Scientist: The target is Csm2, a protein of an archaeal CRISPR system, and this sequence may be just one domain of it: MDRRNIVEKIKKDLPDILAGDSKKLVEDAEDLGELLGKEKREGGTGMTTSQIRNIFSEVKKMEFDKYKIELLRPKLAYTAGRHREVLPLQEVLDEAIKEIDDDEGKFDRFKDFFEAIVAYHRKWGKD
The binder is an antibody Fv, a heavy and a light variable domain, and this is the starting parent: VH: EVKLLESGPGLVQPSQTLSLTCTVSGFSLTEYGVSWVRQPPGKGLEWIAAIFSDGDKDYNSALKSRLSINRDTSKSQVFLKMNSLQTEDTAIYFCTRSDEFPSFDYWGPGTMVTVSS VL: DIQMTQSPPSLSASLGDKVTITCQASQDANNLLAWYQQKPGKAPRQLIRYVSILELGTPSRFSGSGSGRDFSFSISNVASEDIASYYCLQLYLGSTFGAGTKLEIK

Structure prediction before any mutation:
């Protein structure tokens, strides 16, 4: 599957994922985790375990706050612009943050989705 | 009290190498990046190089072959070298701090560099 | 590289006017766009980050808007202290300033 096709499919699924579709959450997290963790010559982007855990640790600690959640978007974009291996994650998370809007339940499922991506990335990613 | 201060030679001749130093205080170079921005007299701003908090570097693609940026974190200094100077390199050179929500939030006062025979 | 096309290159306004400056990016800048004010002989000062977020100390008569590739900066109720040059900056892929806009007051 082309990187663009994987990212676009996940972006289309995000409303369902954040509304509670656990099957899509797990399937799309597995696909994204593989894309991020595989090396470039294997069709992935080569995002390291340290990179994804550092980003997730900041998000995991957050309580629901619409203003602070919106400010994740520029931080993610800046990280991805400096470290292009992060771009698929940034694109998916940016769209997911827009879907949260002012819905605390969607924020909880956003964190579940990101945690699943980190878990599946571990299968492929290097230190 | 975040501060940045540029220092350099003032007047240099064409074909020489420019060496500039940005001395910072009030923050660690391991926490924030530093960029160099220049402004020719009467003209606009041009970003030229950056060194980030993790030590990664980035250069303006049009100038990259002539540029080198380095730092000494223990001395709180960032260094810029530009080879093969021409009169078109005459400008005020600023250093500025980059934060994690990207912006150039603190600036030095700039140092004038004149490239003339 | 992302190129930034800023317009107009200069503006002449009366006190109390509303003025608008635009920047267009050559590709999506992911809203990593800031606006700077530079008074003659001074270092630039950041007024706005992330398209529309005012820096501390930026008067509320300044505003920014836009998304993607198209961004606007406005000054409502222009005052004499607003005489300056204004620049956009994209920070997504490298860093690129617009060419600048010089604001003069009649």
């Amino acid at each position: 599957m082309d990187r663009r096709n994987i990212v676009e499919k996940i972006k289309k699924d995000l409303p369902d994922i954040l509304a509670g579709d656990s099957k899509k959450l797990v399937e799309d997290a597995e696909d994204l985790g593989e894309l991020l963790g595989k090396e470039k010559r294997e069709g992935g982007t080569g995002m390291t375990t340290s990179q994804i855990r550092n980003i997730f640790s900041e998000v995991k600690k957050m309580e629901f706050d619409k203003y602070k959640i919106e400010l994740l978007r520029p931080k993610l974009a800046y990280t991805a612009g400096r470290h292009r291996e992060v771009l698929p994650l940034q694109e998916v998370l940016d769209e997911a943050i827009k879907e949260i809007d002012d819905d605390e339940g969607k924020f909880d499922r956003f964190k579940d989705f990101f945690e699943a991506i980190v878990a599946y990335h571990r299968k492929w990613g290097k230190d | 009290e975040v501060k940045l201060l540029e220092s350099g030679p003032g007047l240099v001749q064409p074909s020489q190498t420019l060496s500039l130093t940005c001395t910072v205080s009030g923050f660690s170079l391991t926490e924030y990046g530093v960029s160099w921005v220049r402004q020719p007299p009467g003209k606009g701003l041009e970003w030229i190089a950056a060194i980030f908090s993790d030590g990664d570097k980035d250069y303006n693609s049009a100038l990259k072959s002539r540029l080198s940026i380095n730092r000494d974190t223990s001395k709180s200094q960032v260094f810029l070298k530009m080879n093969s100077l021409q009169t078109e390199d005459t400008a005020i050179y600023f250093c500025t701090r980059s934060d994690e929500f990207p912006s150039f939030d603190y600036w030095g006062p700039g140092t004038m560099v004149t490239v003339s025979s | 590289d992302i190129q930034m096309t800023q317009s107009p290159p200069s503006l002449s306004a009366s006190l109390g006017d509303k003025v608008t400056i635009t920047c267009q990016a050559s590709q999506d800048a992911n809203n990593l766009l800031a606006w700077y004010q530079q008074k003659p002989g001074k270092a630039p000062r950041q007024l706005i980050r992330y398209v529309s977020i005012l820096e501390l100390g930026t008067p509320s008569r300044f505003s920014g808007s836009g998304s993607g590739r198209d961004f606007s900066f406005s000054i409502s109720n222009v005052a004499s202290e607003d005489i300056a040059s204004y620049y956009c900056l994209q920070l997504y892929l490298g860093s690129t300033f617009g060419a600048g806009t010089k604001l003069e007051i009649k």

Scientist: Where on the target does it sit, and how firm is the evidence?

Colleague: Structures and binding outcomes alike are computed here from predicted interfaces; nothing has been measured. The modelled site is mostly helical, running from Tyr67 through Leu71, Pro74, Ala77 and Tyr78 to Arg82, Arg84, Leu87, Gln90 and Asp94, with His83 in a loop. So it mixes greasy patches with positive charge. Residue numbers simply count along each chain.

Scientist: And how does the starting antibody meet it?

Colleague: On the heavy chain, Phe52 packs against target Tyr78 and Arg82, Asp54 forms a salt bridge with Arg82, Glu100 pairs with Lys75, Phe101 covers Leu71 and Lys75, and Pro102 rests on Tyr78. On the light chain, Asn30 reaches Ala77 and Gln90, Leu32 fills in around Pro74, Ala77 and Tyr78, Tyr50 meets Pro74, Tyr92 lies on Ala77 and Gly81, and Leu93 sits against Gly81 and Arg84.

Scientist: Take heavy Asp54Trp, in the second heavy loop, CDR-H2. The swap gives up the aspartate's salt bridge with target Arg82 for a large aromatic ring. What happens?

Colleague: The variant comes out ahead in the prediction and becomes the parent. Trp54 packs over Arg82 and His83 and also hydrogen-bonds with His83. Elsewhere, light Asp1 gains a salt bridge with Arg84, and the backbones of light Leu91 and Tyr92 hydrogen-bond to Arg82. A likely reason is that the broad ring covers more of the target than the small acid did.

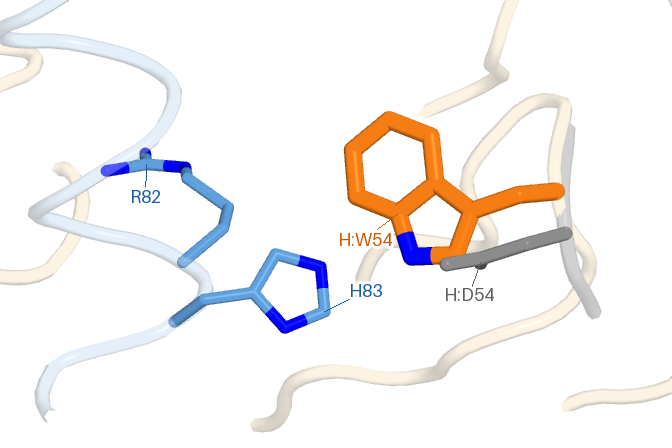
Heavy Asp54Trp beside target Arg82 and His83, with the old side chain gray, the new one orange and the target's residues blue. Dashes in these pictures mark polar contacts in a single prediction; some don't hold up in repeat predictions, and the text doesn't count them.

Scientist: Next, a double variant: heavy Asp99Ser + light Ile53Tyr. Asp99, in the third heavy loop, CDR-H3, only grazes target Tyr78, and Ile53, in the second light loop, CDR-L2, has no steady contact.

Colleague: Predicted affinity is essentially unchanged, so the parent stays. Neither Ser99 nor Tyr53 finds a steady partner on the target in this model. That fits a flat result, although two opposing small effects can't be excluded.

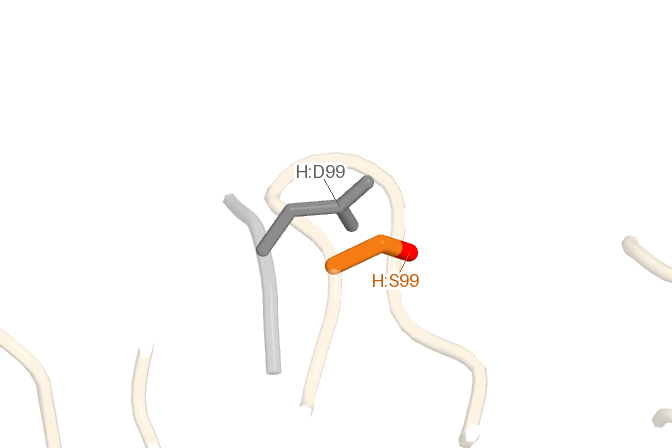
Heavy Asp99Ser, with no target residue close enough to be drawn.

Scientist: Now light Asn30His, in the first light loop, CDR-L1. The asparagine packs on target Ala77 and hydrogen-bonds with Gln90. Does histidine do the same job?

Colleague: Only in part, and the swap is predicted to impair binding, so the parent is kept. His30 still hydrogen-bonds with Gln90, but the packing on Ala77 is gone. The bulkier ring probably fits less neatly against this small alanine.

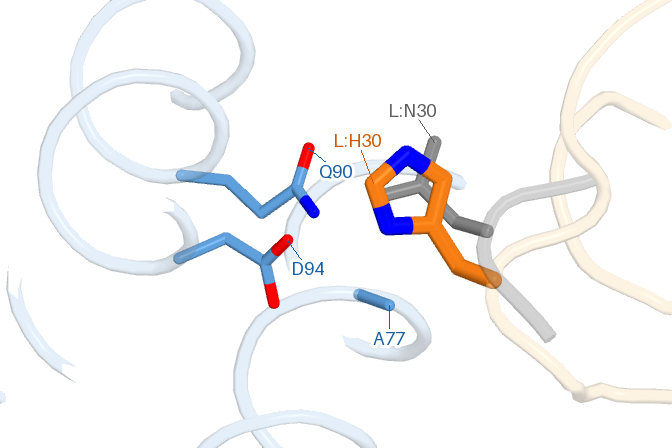
Light Asn30His near target Ala77, Gln90 and Asp94.

Scientist: Back to CDR-H2, with heavy Phe52Trp. In the parent, Phe52 packs on target Arg82. This swap exchanges one aromatic ring for a larger one.

Colleague: It is computed to be strongly unfavorable, and the parent doesn't change. The model gives no trustworthy placement for the variant, so there are no new contacts to interpret. Tryptophan may simply be too big for the space phenylalanine occupies.

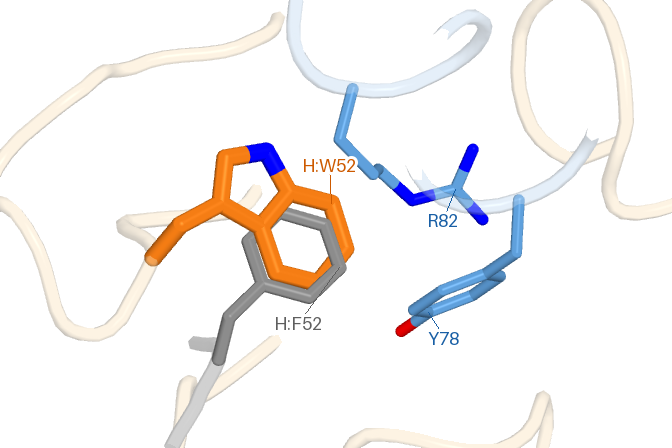
Heavy Phe52Trp near target Tyr78 and Arg82.

Scientist: What about heavy Ser98Glu, in CDR-H3? The serine makes only slight contact with target Tyr78, and glutamate would bring a negative charge close to Arg82.

Colleague: The charge does find its partner, since Glu98 forms a salt bridge with Arg82. Even so, the variant comes out behind in the prediction and the parent stands. Heavy Phe101 loses its packing on Leu71 and Pro74, and light Asp1 loses its salt bridge with Arg84. The likely reading is that one new ion pair doesn't repay those losses.

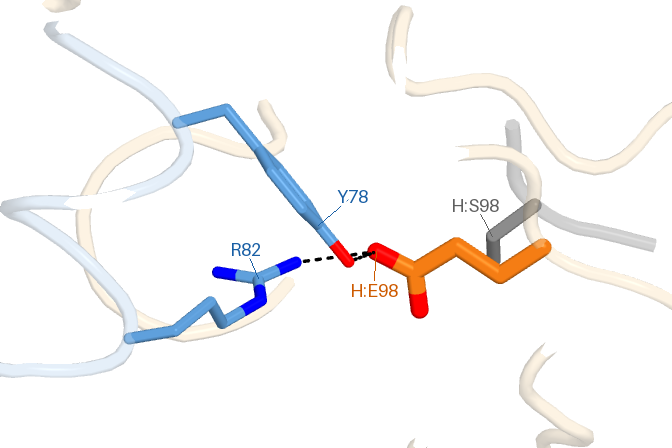
Heavy Ser98Glu near target Tyr78 and Arg82.

Scientist: Then light Leu93Ser, in the third light loop, CDR-L3. The leucine packs on target Arg84, and the swap leaves a short, polar side chain.

Colleague: Predicted affinity decreases sharply, and the parent is retained. The modelled pose is too uncertain to read contacts from. Serine is smaller and less greasy than leucine, so it probably can't supply the same packing beside Arg84.

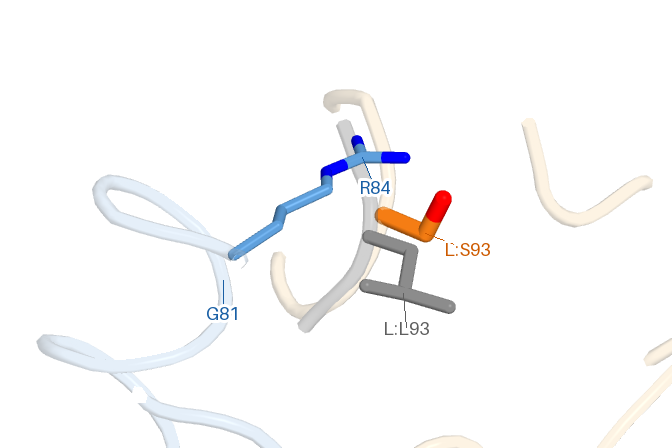
Light Leu93Ser, with the variant laid onto the earlier design's pose, near target Gly81 and Arg84.

Scientist: Two residues earlier in that loop is light Leu91His. What Leu91 offers the target is a hydrogen bond from its backbone to Arg82, not a side-chain contact.

Colleague: Yet the side chain seems to matter, because this swap is computed to be highly unfavorable. The parent remains, and the variant's binding pose can't be modelled with confidence. One inference is that the loop relies on a greasy residue here, which polar histidine replaces poorly.

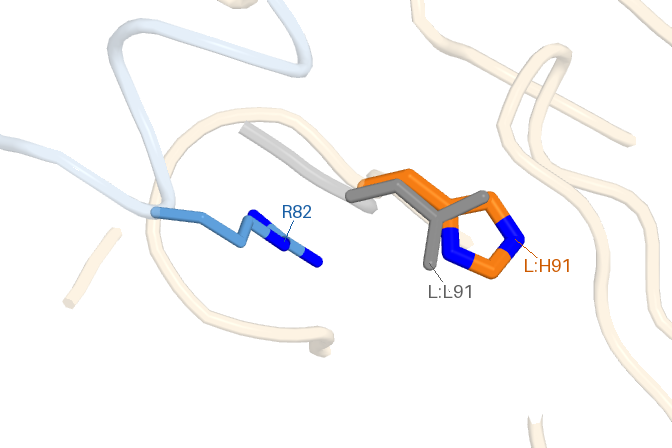
Light Leu91His near target Arg82.

Scientist: Heavy position 52 again, this time Phe52Asn. The parent's phenylalanine packs on target Arg82, and asparagine is small and polar.

Colleague: That variant is predicted to bind less well, so the parent carries on. Asn52 has no steady contact with the target. Heavy Asp58 does move in to pack on Arg82 and form a salt bridge with it, but light Asn30 loses its hydrogen bond to Gln90. Losing the aromatic surface is the likeliest cost.

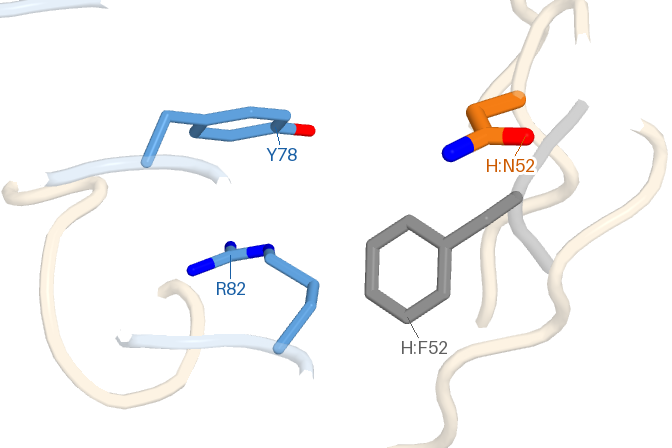
Heavy Phe52Asn near target Tyr78 and Arg82.

Scientist: Here heavy Ser98Glu returns, now paired as Ser98Glu + light Asn31Leu. Ser98 still barely meets target Tyr78, and Asn31, in CDR-L1, has no steady contact.

Colleague: Together they are predicted to improve binding, and the pair becomes the new parent. Glu98 again forms a salt bridge with Arg82 and now hydrogen-bonds with Tyr78 as well. Leu31 packs on Arg73 and Pro74.

Scientist: Do the earlier losses go away?

Colleague: No, heavy Phe101 and light Asp1 still give up the same contacts. Since Ser98Glu alone falls behind, the greasy contact from Leu31 plausibly helps to tip the balance. Asn31Leu isn't tested alone, though, so the gain belongs to the pair.

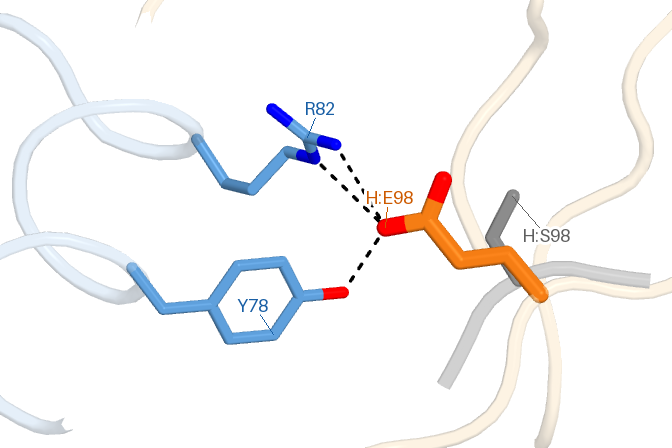
Heavy Ser98Glu near target Tyr78 and Arg82, with the old binder laid onto the new pose.

Scientist: With that parent, what does heavy Glu98Thr do? It removes the acid that pairs with target Arg82 and hydrogen-bonds with Tyr78.

Colleague: Binding is predicted to suffer badly, so Glu98 stays in the parent. Thr98 only brushes Tyr78. Light Ser95 picks up a hydrogen bond to Arg82, which evidently doesn't compensate in the model. The simplest explanation is the lost negative charge opposite Arg82.

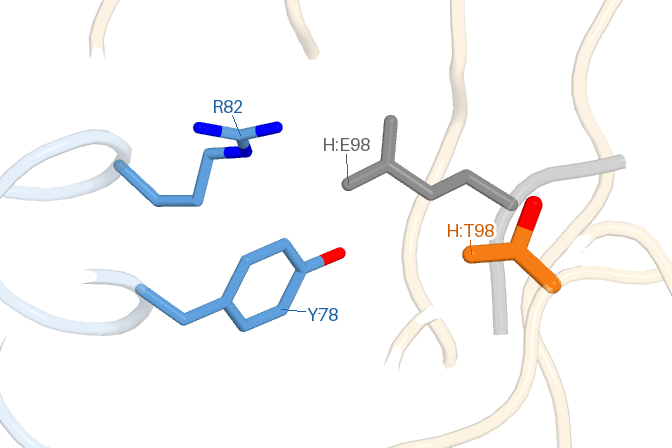
Heavy Glu98Thr near target Tyr78 and Arg82.

Scientist: Light Asn30 comes up again, as Asn30Lys. In this parent the asparagine hydrogen-bonds with target Gln90.

Colleague: The variant falls far behind in the prediction, and the parent is unchanged. Lys30 packs on Ala77 but no longer hydrogen-bonds with Gln90. Histidine showed the reverse, keeping Gln90 and losing Ala77. Perhaps the longer side chains fit this spot less well than compact, polar asparagine.

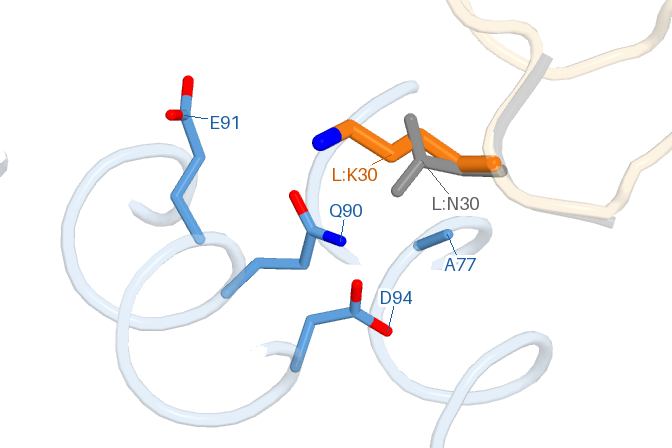
Light Asn30Lys near target Ala77, Gln90, Glu91 and Asp94.

Scientist: Light Gly94Glu, in CDR-L3, puts an acid where glycine lies close to target Arg82 and Arg84 but hardly touches them. How does that fare?

Colleague: On charge alone it sounds reasonable, but it is computed to be very unfavorable. The parent is kept, and the model can't settle on a pose for the variant. Glycine has no side chain, so the likely problem is room: glutamate's bulk has to go somewhere in a tight part of the interface.

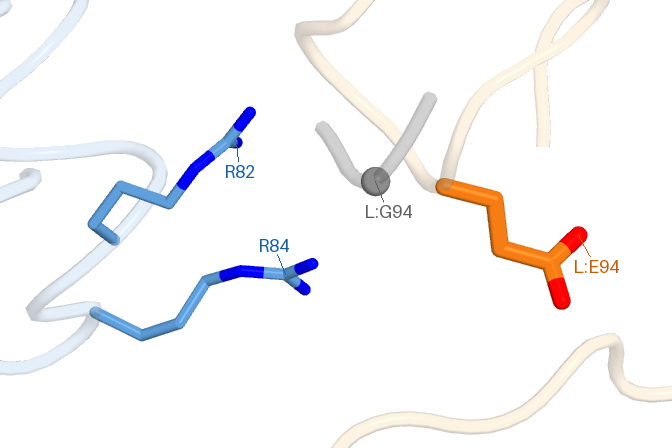
Light Gly94Glu, with the variant laid onto the earlier design's pose, near target Arg82 and Arg84.

Scientist: Now a pair of greasy-for-greasy swaps, heavy Pro102Ile + light Leu93Met. Pro102 packs on target Tyr78, and Leu93 packs on Arg84.

Colleague: Both new residues keep those contacts, yet predicted affinity drops by a large margin and the parent holds. The one listed loss is light Tyr92's packing on Leu87. That hardly accounts for so big a fall, and the data don't say which swap is responsible.

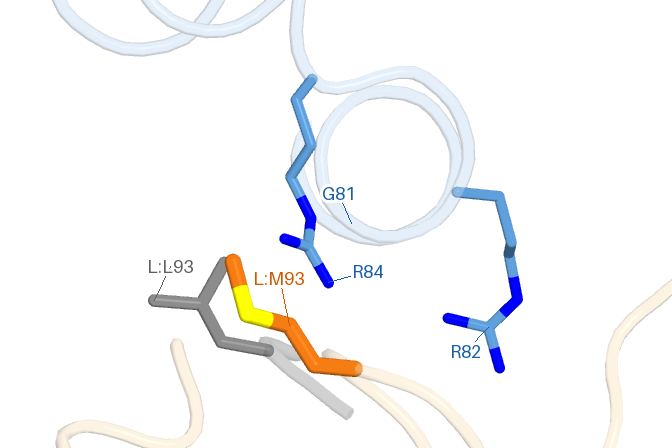
Light Leu93Met near target Gly81, Arg82 and Arg84.

Scientist: Another double variant, light Asn30Thr + Leu32Lys, both in CDR-L1. Asn30 hydrogen-bonds with target Gln90, while Leu32 packs among Pro74, Ala77 and Tyr78.

Colleague: This one comes out far behind in the prediction, so neither swap enters the parent. No reliable pose emerges. Placing a charged lysine in a greasy pocket is a plausible cause, but the threonine came along with it, so the blame can't be assigned.

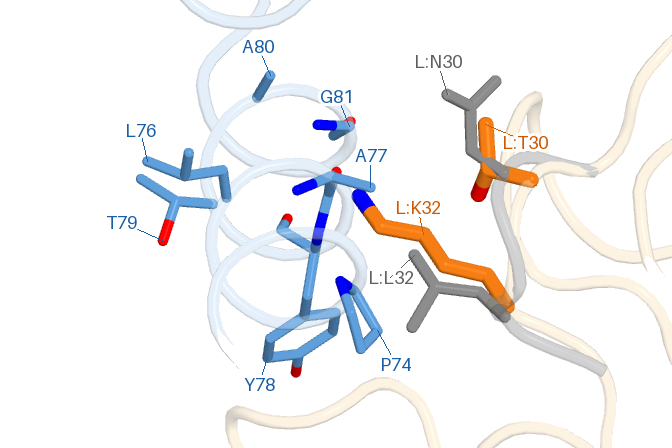
Light Leu32Lys and Asn30Thr, with the variant laid onto the earlier design's pose, near target Pro74, Leu76, Ala77, Tyr78, Thr79, Ala80 and Gly81.

Scientist: And heavy Asp99Asn + light Gly94Asp? Asp99 skims target Tyr78, and Gly94 lies near Arg82 and Arg84 with little contact.

Colleague: The pair is predicted to impair binding severely, leaving the parent as it was. Again there is no dependable pose. The result agrees with Gly94Glu, where an acid at light 94 also fails in the model, but the effect of Asp99Asn can't be separated out.

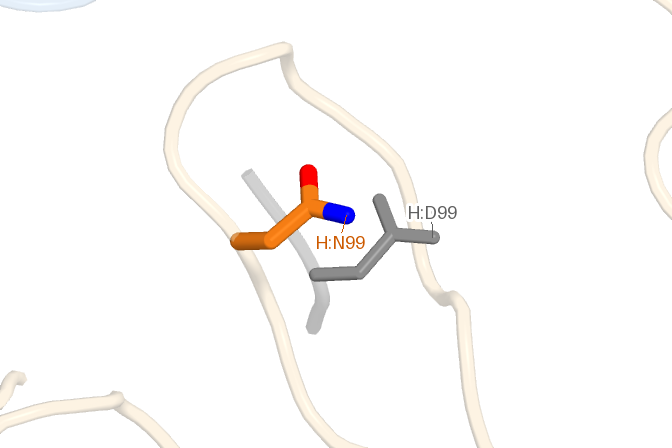
Heavy Asp99Asn, with no target residue close enough to be drawn.

Scientist: Light Leu91 once more, as Leu91Gly. The backbone hydrogen bond to target Arg82 could survive this swap, since only the side chain disappears.

Colleague: It does survive, and the variant is still computed to be much worse than the parent, which stays. So that hydrogen bond isn't enough by itself. Along with the histidine result, this suggests that leucine's greasy bulk supports the loop, though the listed contacts don't show it directly.

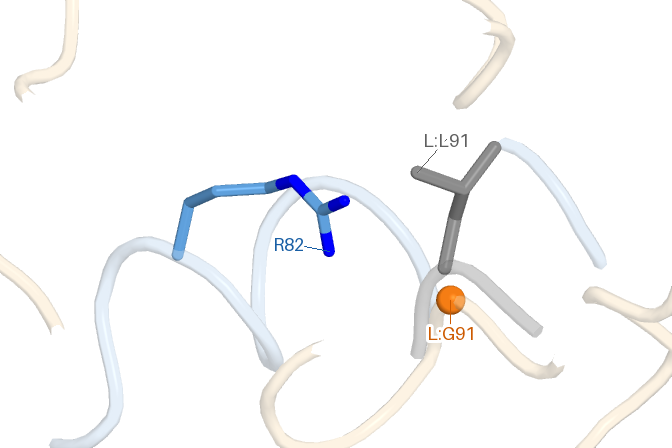
Light Leu91Gly near target Arg82.

Scientist: Light Ile53Tyr was part of the earlier double variant. Here it is alone, in the parent with Glu98 and Leu31, where Ile53 just grazes target Leu71.

Colleague: On its own, and in this parent, the swap comes out ahead in the prediction, so it is carried forward. Tyr53 now packs on Tyr67 and Leu71. Light Tyr92 trades its packing on Leu87 for packing on Gln90. The larger aromatic side chain probably covers greasy surface that isoleucine barely reached.

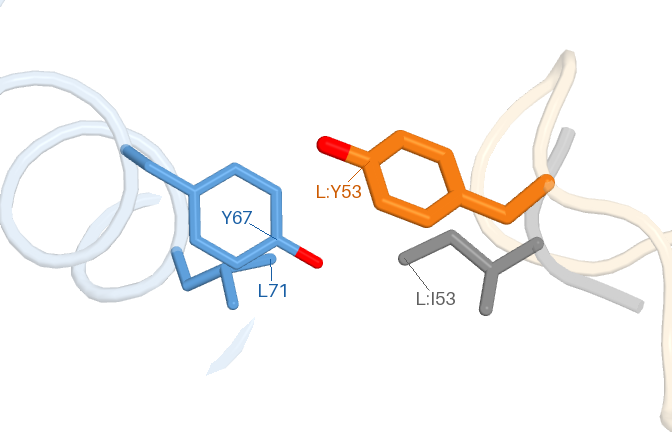
Light Ile53Tyr near target Tyr67 and Leu71.

Scientist: So which design is the overall best?

Colleague: It is this last parent, which carries heavy Asp54Trp + Ser98Glu and light Asn31Leu + Ile53Tyr. Its predicted affinity is far above the starting antibody's, and its interface is modelled with confidence. Heavy Asp58 now forms a salt bridge with target Arg84, too.
Its sequence, for both chains: VH: EVKLLESGPGLVQPSQTLSLTCTVSGFSLTEYGVSWVRQPPGKGLEWIAAIFSWGDKDYNSALKSRLSINRDTSKSQVFLKMNSLQTEDTAIYFCTREDEFPSFDYWGPGTMVTVSS VL: DIQMTQSPPSLSASLGDKVTITCQASQDANLLLAWYQQKPGKAPRQLIRYVSYLELGTPSRFSGSGSGRDFSFSISNVASEDIASYYCLQLYLGSTFGAGTKLEIK

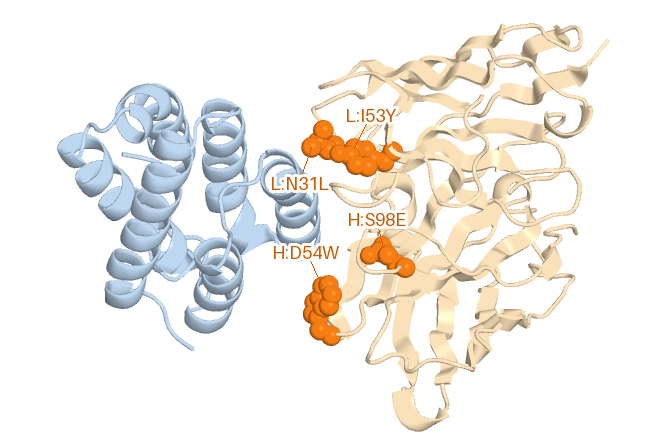
The whole final complex, with the target pale blue, the binder pale orange, and the side chains that differ from the start shown as orange spheres.

Scientist: What does this target want from a binder, then?

Colleague: Around Arg82, the predictions favor aromatic cover from the heavy chain plus one well-placed acid. Phenylalanine is the best of the three residues tried at heavy 52, tryptophan beats aspartate at 54, and glutamate at 98 pays off once light Leu31 is present.

Scientist: And the light chain?

Colleague: It needs greasy and aromatic side chains along the helix: leucine at 31 toward Arg73 and Pro74, and tyrosine at 53 toward Tyr67 and Leu71. Leu32 looks worth keeping among Pro74, Ala77 and Tyr78, although its only swap came with another. At 30, compact, polar asparagine is favored beside Ala77 and Gln90.

Scientist: What should be avoided?

Colleague: In CDR-L3, the predictions disfavor polar histidine or bare glycine at 91, serine at 93 and glutamate at 94, where glycine seems to be needed. Pro102 on the heavy chain and methionine at light 93 remain unresolved, because they were changed together. So does heavy Asp99, which was never changed alone. The broader lesson is that an opposite charge near an arginine isn't enough: in these models the new side chain must also fit, without costing the contacts around it.